The target is large ribosomal subunit protein uL18: MISKPDKNKLRQKRHTRVRGKISGTTETPRLNVFRSNTNIYAQVIDDVTGTTLASASSLKLTGTKTEQAAEVGKLVAEAAKAKGVEEVVFDRGGYLYHGRVAALATAAREAGLKF

The starting nanobody, numbered sequentially along its chain: QVQLQESGGGLVQAGGSLRLSCAASGNISSILATGWYRQAPGKERELVASIFIDGYTDYADSVKGRFTISRDNAKNTVYLQMNSLKPEDTAVYYCAAIDKRILRINVYREEAYAYWGQGTQVTVSS

Computed backbone of the complex, before any changes:
């Protein structure tokens, strides 16, 4: 008979989820997204040191807004990897995970960032 | 609340195949991503594969080319097709899901997952 000790893990996980947000560290920096009406920006930030390790924006990019977001994701991921970053925590910046934000995230993953 | 139920585990010979299923019920519209974790005896749980709501998939290096994650939206079920199984793949396999309300996402961190199944045993004999 299967015991139900897993319920305690799930309940504990739910309580932790509400209060314990994943934060960026030197080993796992934060990939942060900011979106204006016309542009999208991304930074990789070491929250422990307060250092921006990589950044990219759509300011000089062309194409659709979704295409620009994907390119920003690729560029910021490539710059972060050049600094030795392999894994990040993705901070969607208060935006929903779809559209331009999702395109940026997918492209960053395709360029090799793990999150 | 979302409930996840795994099935499809069992005993298989090295080189064989299994397909795991993760059926989701309840408030399934809140799911952002689904992942398969595994825990071998004496080891920490590790992410094996993930699939995001937009269809993006990712895999652990140890299973790339052998495992495929997929989703059947009509059945609200995520599958893990496991081919070319090795004894090292022996573990309890867990289905887990990330809630859309999470602010910071990393599929490699258990803290990101709000919902977990009870696990299904996969045993690969040599």
């Amino acid at each position: 008979m299967i015991s139900k000790p897993d319920k305690n893990k799930l309940r504990q996980k739910r309580h932790t989820r509400v209060r314990g947000k994943i934060s960026g560290t030197t080993e796992t920096p934060r990939l942060n997204v900011f979106r204006s009406n016309t542009n999208i920006y991304a930074q990789v930030i070491d929250d422990v040191t307060g250092t921006t390790l990589a950044s990219a924006s759509s300011l000089k990019l062309t194409g659709t807004k979704t295409e620009q977001a994907a390119e920003v994701g690729k560029l910021v991921a490539e710059a972060a990897k050049a600094k030795g970053v392999e894994e990040v925590v993705f901070d969607r910046g208060g935006y929903l995970y779809h559209g331009r934000v999702a395109a940026l995230a997918t492209a960053a993953r395709e360029a090799g960032l793990k999150f | 609340q979302v409930q996840l139920q795994e099935s499809g585990g069992g005993l298989v010979q090295a080189g064989g195949s299994l397909r795991l299923s993760c059926a989701a019920s309840g408030n399934i519209s809140s799911i952002l991503a689904t992942g398969w974790y595994r825990q071998a005896p004496g080891k920490e749980r590790e992410l094996v594969a993930s699939i995001f709501i937009d269809g993006y998939t990712d895999y652990a290096d140890s299973v790339k080319g052998r495992f495929t994650i997929s989703r059947d939206n009509a059945k609200n079920t995520v599958y893990l097709q496991m081919n070319s199984l090795k004894p090292e793949d022996t573990a309890v396999y867990y289905c887990a899901a990330i809630d859309k309300r999470i602010l910071r996402i990393n599929v490699y961190r258990e803290e990101a997952y709000a919902y977990w199944g009870q696990g299904t045993q996969v045993t690969v004999s040599s």

All structures and mutation effects described here come from computational prediction, not from measurement.

## Candidate 1: R104I

In the binder's CDR3, R104 forms a salt bridge with target D91, hydrogen bonds to the I22 backbone, and lies against V89 and the like-charged R30. Mutated to isoleucine, the design ranks far worse than its parent, the starting nanobody.

No reliable binding pose emerges. In this sequence context, the arginine's polar contacts may be needed to position the loop.

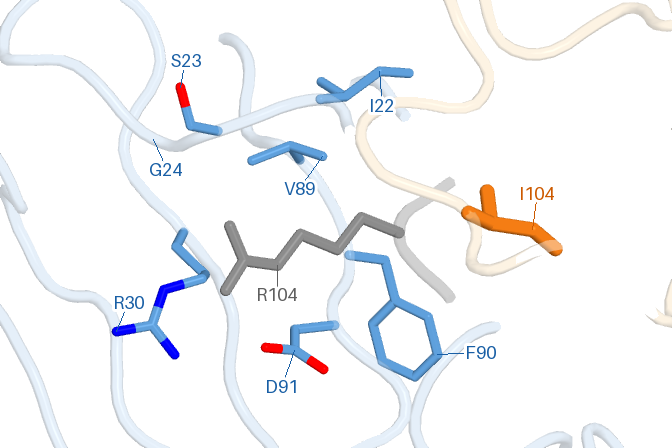
R104I overlaid on the parent's pose near target I22, R30 and D91, with the old side chain gray, the new one orange and target residues blue. These views use one predicted model apiece and draw its polar contacts as dashes; a bond that most other predictions lack is treated as absent in the text.

## Candidate 2: L103F, Y108A, Y113W

Three CDR3 residues change: L103 pairs backbone to backbone with target R92, Y108 rests on target K114 and F115, and Y113 has no consistent contact. The candidate comes out far behind in the prediction.

It cannot be placed with confidence. Losing the Y108 ring is a plausible cause, but the two enlarged side chains could also contribute.

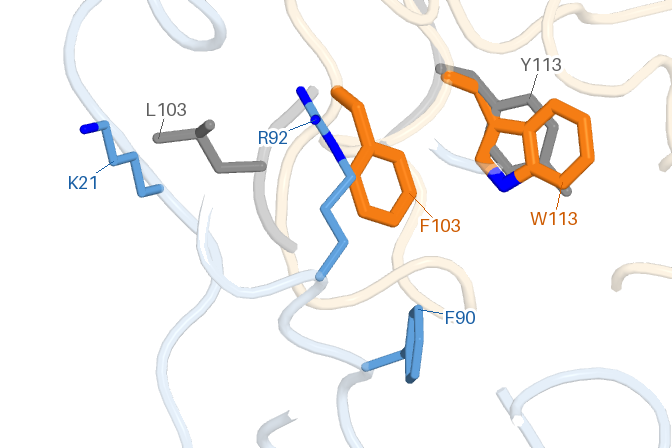
L103F and Y113W overlaid on the parent's pose, with target K21, F90 and R92.

## Candidate 3: A112Y

A112, in CDR3, only grazes target I22. With tyrosine here, predicted binding is improved, and this candidate becomes the parent.

Y112 lies against target I22 and V89, probably covering a hydrophobic patch that alanine can hardly reach. Binder L103 also gains contact with target G94. Meanwhile R104 loses its hydrogen bond to target I22, and I105 and N106 lose contact with target Y97 and V89, respectively.

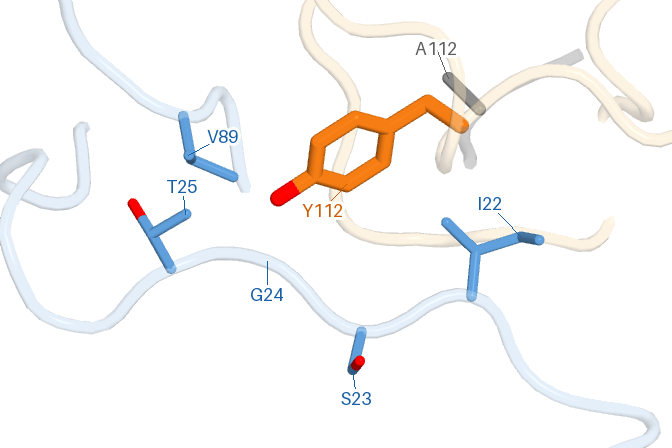
A112Y beside target I22 and V89.

## Candidate 4: R104W

Tryptophan replaces the CDR3 arginine, which in this parent touches target R30 and retains its salt bridge to D91. Predicted binding is greatly reduced.

Again there is no dependable pose. The rigid indole cannot replace the charge pairing and may be too bulky for the site.

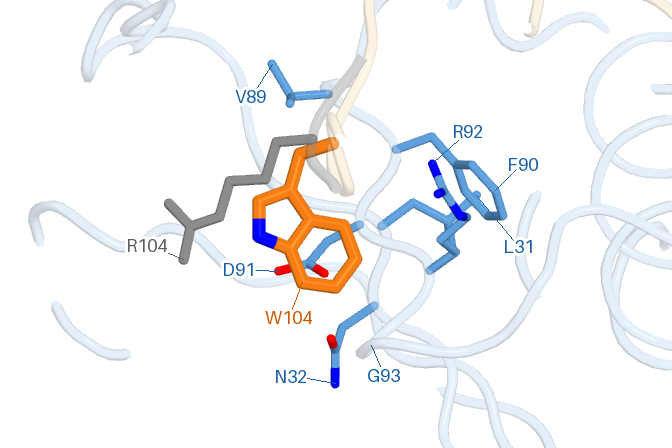
R104W overlaid on the parent's pose, near target V89, F90 and D91.

## Candidate 5: F52Y, R104M, Y112F

F52 in CDR2 contacts target Y97 and R109. In CDR3, R104 pairs with target D91, and Y112 covers target I22 and V89. Mutated together, they give a design that ranks worse.

Y52 adds hydrogen bonds to target R109 and the F115 backbone, F112 keeps the tyrosine's partners, and M104 touches target I22, R30, V89 and D91. The lost salt bridge may outweigh these gains, though the three effects cannot be separated.

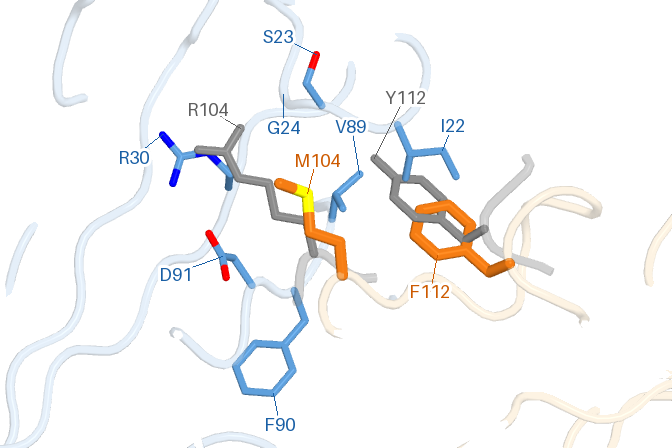
R104M and Y112F among target I22, R30, V89 and D91.

## Candidate 6: I102R, R104G, Y112A

I102 in CDR3 hydrogen bonds through its backbone to target R92. Its mutation accompanies removal of the R104 salt bridge and of the Y112 ring over target I22 and V89. This combination falls far behind in the prediction.

No convincing complex forms. Stripping two contacting side chains probably leaves the loop poorly supported, and glycine may loosen it further.

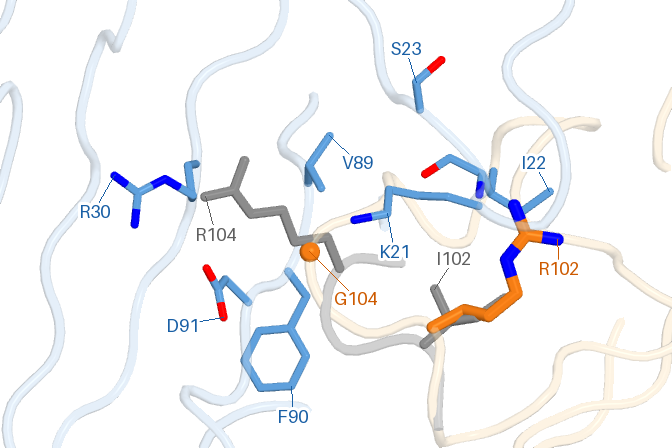
R104G and I102R overlaid on the parent's pose, near target I22, R30 and D91.

## Candidate 7: N106M

N106, in CDR3, hydrogen bonds to target E87 and the V88 backbone while touching F115. The methionine variant ranks far worse.

M106 still touches target E87 and F115 but makes neither hydrogen bond. Elsewhere, I105 regains target Y97 and L103 loses target G94. The site likely needs a small amide to satisfy its polar groups, which methionine can only cover.

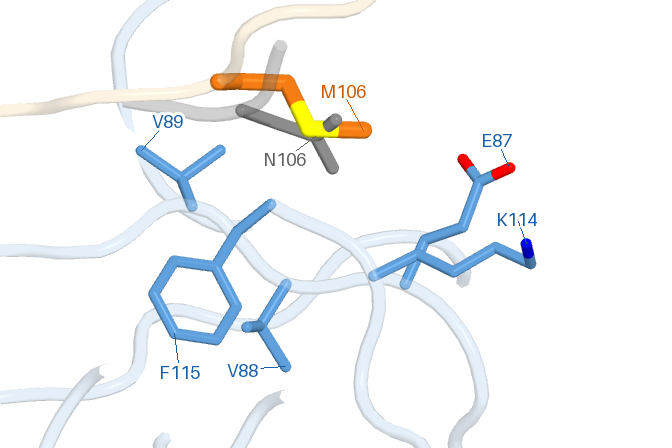
N106M beside target E87, V88 and F115.

## Candidate 8: I102R, L103E, R104I

Along CDR3, I102 and L103 both hold target R92 through their backbones, L103 also touches target G94, and R104 pairs with target D91. The triple mutant comes out ahead in the prediction and is the new parent.

R102 and E103 keep the backbone bonds, although E103 sits near the like-charged target D91. I104 lies against target V89 and D91, and N106 regains target V89.

R104I fares badly alone in candidate 1, so context matters: it now has R102, E103 and Y112 around it. These neighbors may support the loop without the salt bridge, letting a branched hydrophobe sit on the target strand with no repulsion from target R30.

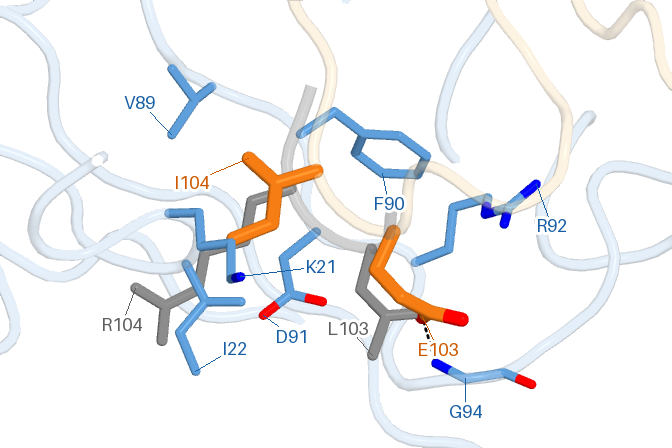
R104I and L103E along target V89, D91 and R92.

## Candidate 9: Y56R, K100Y, I104L

Y56 in CDR2 rests on target helix residues T106 and R109. In CDR3, the K100 backbone bonds to target R92, and I104 contacts target V89 and D91. With all three mutated, predicted binding is sharply reduced.

R56 trades the helix packing for a salt bridge with target E110, and L104 touches target S23 instead of V89. Y100 keeps its backbone bond and reaches target L96, while I105 gains target R92. The new contacts may not repay the packing lost at 56 and 104.

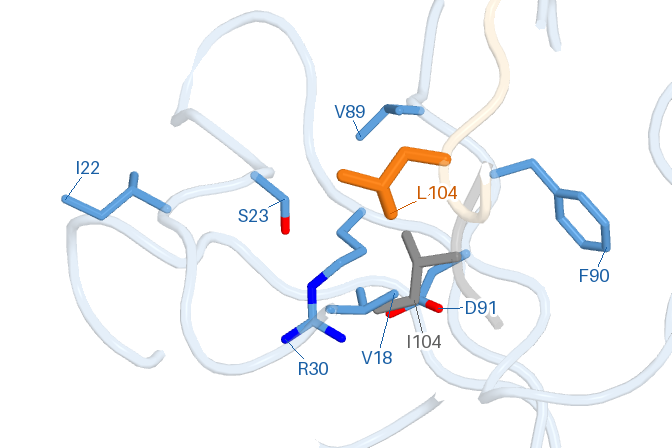
I104L near target S23, V89 and D91.

## Candidate 10: R102Y, V107I, Y108K

Within CDR3, the R102 backbone bonds to target R92, V107 touches target F115, and Y108 spans target K114 and F115. The result ranks far below the parent.

Y102 keeps its bond and adds contacts with target R17 and V18, and I107 still meets F115. K108 touches only target K114. Replacing aromatic packing with a positive charge beside a lysine is one likely cost, though it is not tested alone.

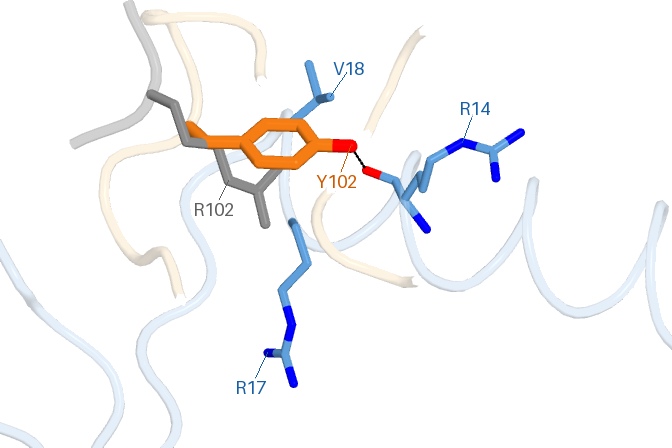
R102Y beside target R14, R17 and V18.

## Candidate 11: K100I

K100, in CDR3, engages target R92 through a backbone hydrogen bond. With isoleucine, predicted binding is essentially unchanged, and the parent is kept.

I100 makes the same bond, suggesting that the side chain matters little here.

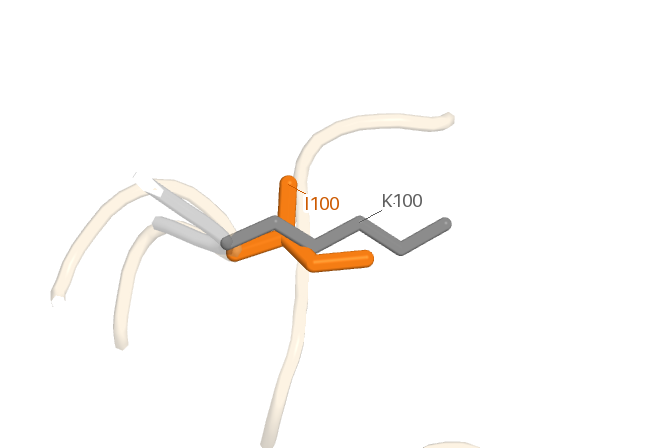
K100I, with no target residue close enough to draw.

## Candidate 12: L32T, I104L, N106W

L32 in CDR1 touches target Y97. In CDR3, I104 lies on target V89 and D91, and N106 hydrogen bonds to target E87 and V88. The prediction puts this candidate far behind.

T32 and L104 keep those partners, and I105 gains target R92 and Y97. W106 bonds to target E87 and reaches T28, but loses the V88 backbone bond. Binder R109 also loses its links to target T28 and E87. Tryptophan may be crowding this polar network, consistent with the sensitivity seen for N106M.

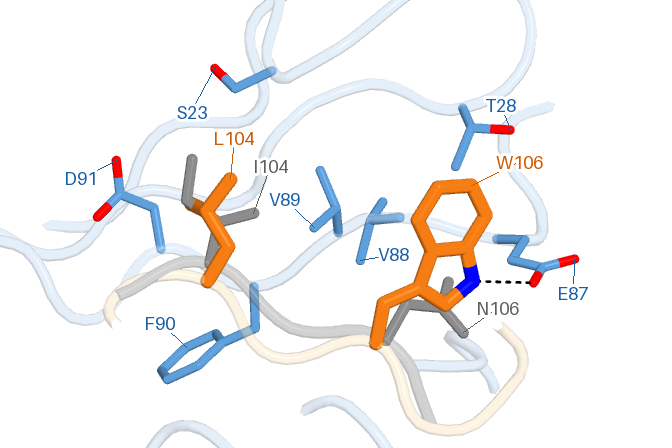
N106W and I104L near target T28, E87, V88 and V89.

## Candidate 13: V107L

V107, in CDR3, sits against target F115. Lengthened to leucine, it yields a candidate that ranks worse.

L107 touches the same residue, so the contacts do not explain the drop. The more compact valine may simply fit better.

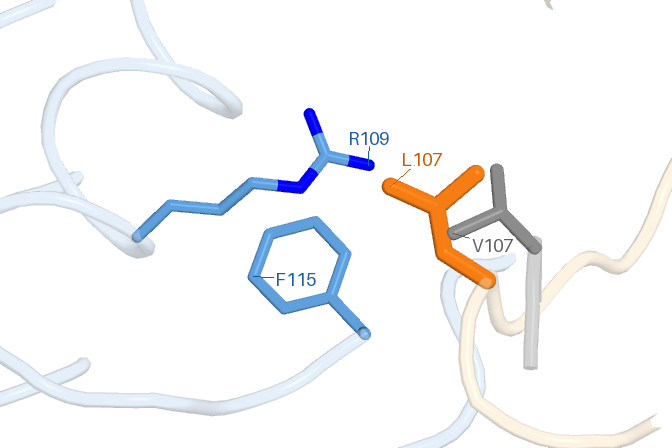
V107L beside target R109 and F115.

## Candidate 14: F52V, D58T, A114D

F52 in CDR2 contacts target Y97 and R109, whereas D58 in CDR2 and A114 in CDR3 have no persistent target contact. Predicted binding is improved, and all three mutations carry forward.

V52 retains only target Y97, and T58 and D114 remain without steady partners. The contacts offer no clear explanation. A smaller residue at 52 might let CDR2 settle differently, but either other mutation could act indirectly.

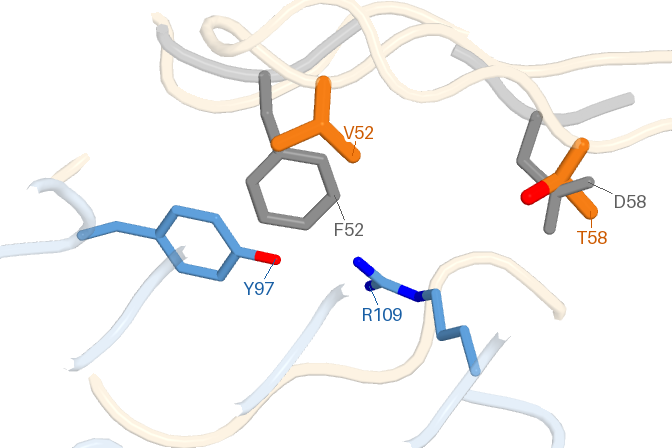
F52V and D58T, with target Y97 and R109.

## Candidate 15: Y108R

Arginine replaces the CDR3 tyrosine that rests on target K114 and F115. The candidate ranks about level with the parent, which is retained.

R108 touches only target K114, and V107 also loses target F115. Neither losing the ring nor adding a positive charge at 108 is therefore necessarily costly, which cautions against blaming this position alone for candidates 2 and 10.

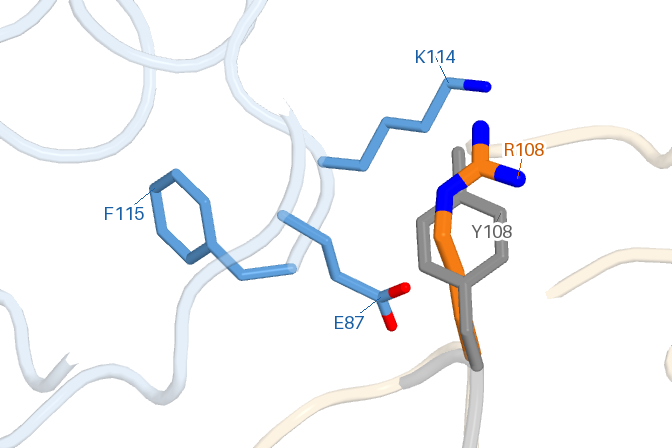
Y108R near target E87, K114 and F115.

## What the predictions favor

The best design is candidate 14, which ranks far better than the start and carries F52V, D58T, I102R, L103E, R104I, A112Y and A114D.

Its sequence: QVQLQESGGGLVQAGGSLRLSCAASGNISSILATGWYRQAPGKERELVASIVIDGYTTYADSVKGRFTISRDNAKNTVYLQMNSLKPEDTAVYYCAAIDKRREIINVYREEYYDYWGQGTQVTVSS

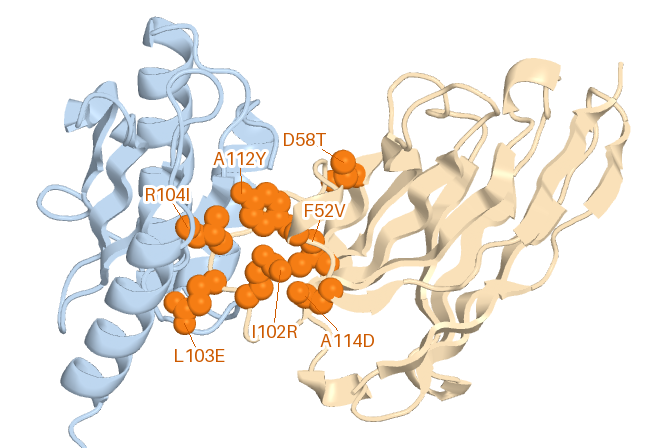
The final complex, with the target pale blue, the binder pale orange and side chains that differ from the start as orange spheres.

The predictions favor a CDR3 that runs along the target's V89–D91 strand. The backbones of binder positions 100, 102 and 103 bond to target R92, and that of I105 to target F90. The bonds to R92 survive several side-chain changes.

Side chains appear to matter more nearby. Position 106 favors asparagine, which bonds to both target E87 and the V88 backbone, while binder R109 forms a salt bridge with E87. Position 107 prefers compact valine against target F115, and 112 benefits from tyrosine over target I22 and V89. Position 108 accepts tyrosine or arginine. Position 104 takes arginine paired with target D91, or isoleucine when accompanied by R102, E103 and Y112.

Outside CDR3, the best design places hydrophobic L32 and V52 on target Y97, rests Y56 on target T106 and R109, and hydrogen bonds D54 to target T106.

The predictions disfavor tryptophan at 104, large hydrophobic residues at 106 and leucine at 107. Both combinations containing I104L also fall far behind. Above all, they argue against giving up the polar contacts of 106, or those of R104 without suitable neighbors.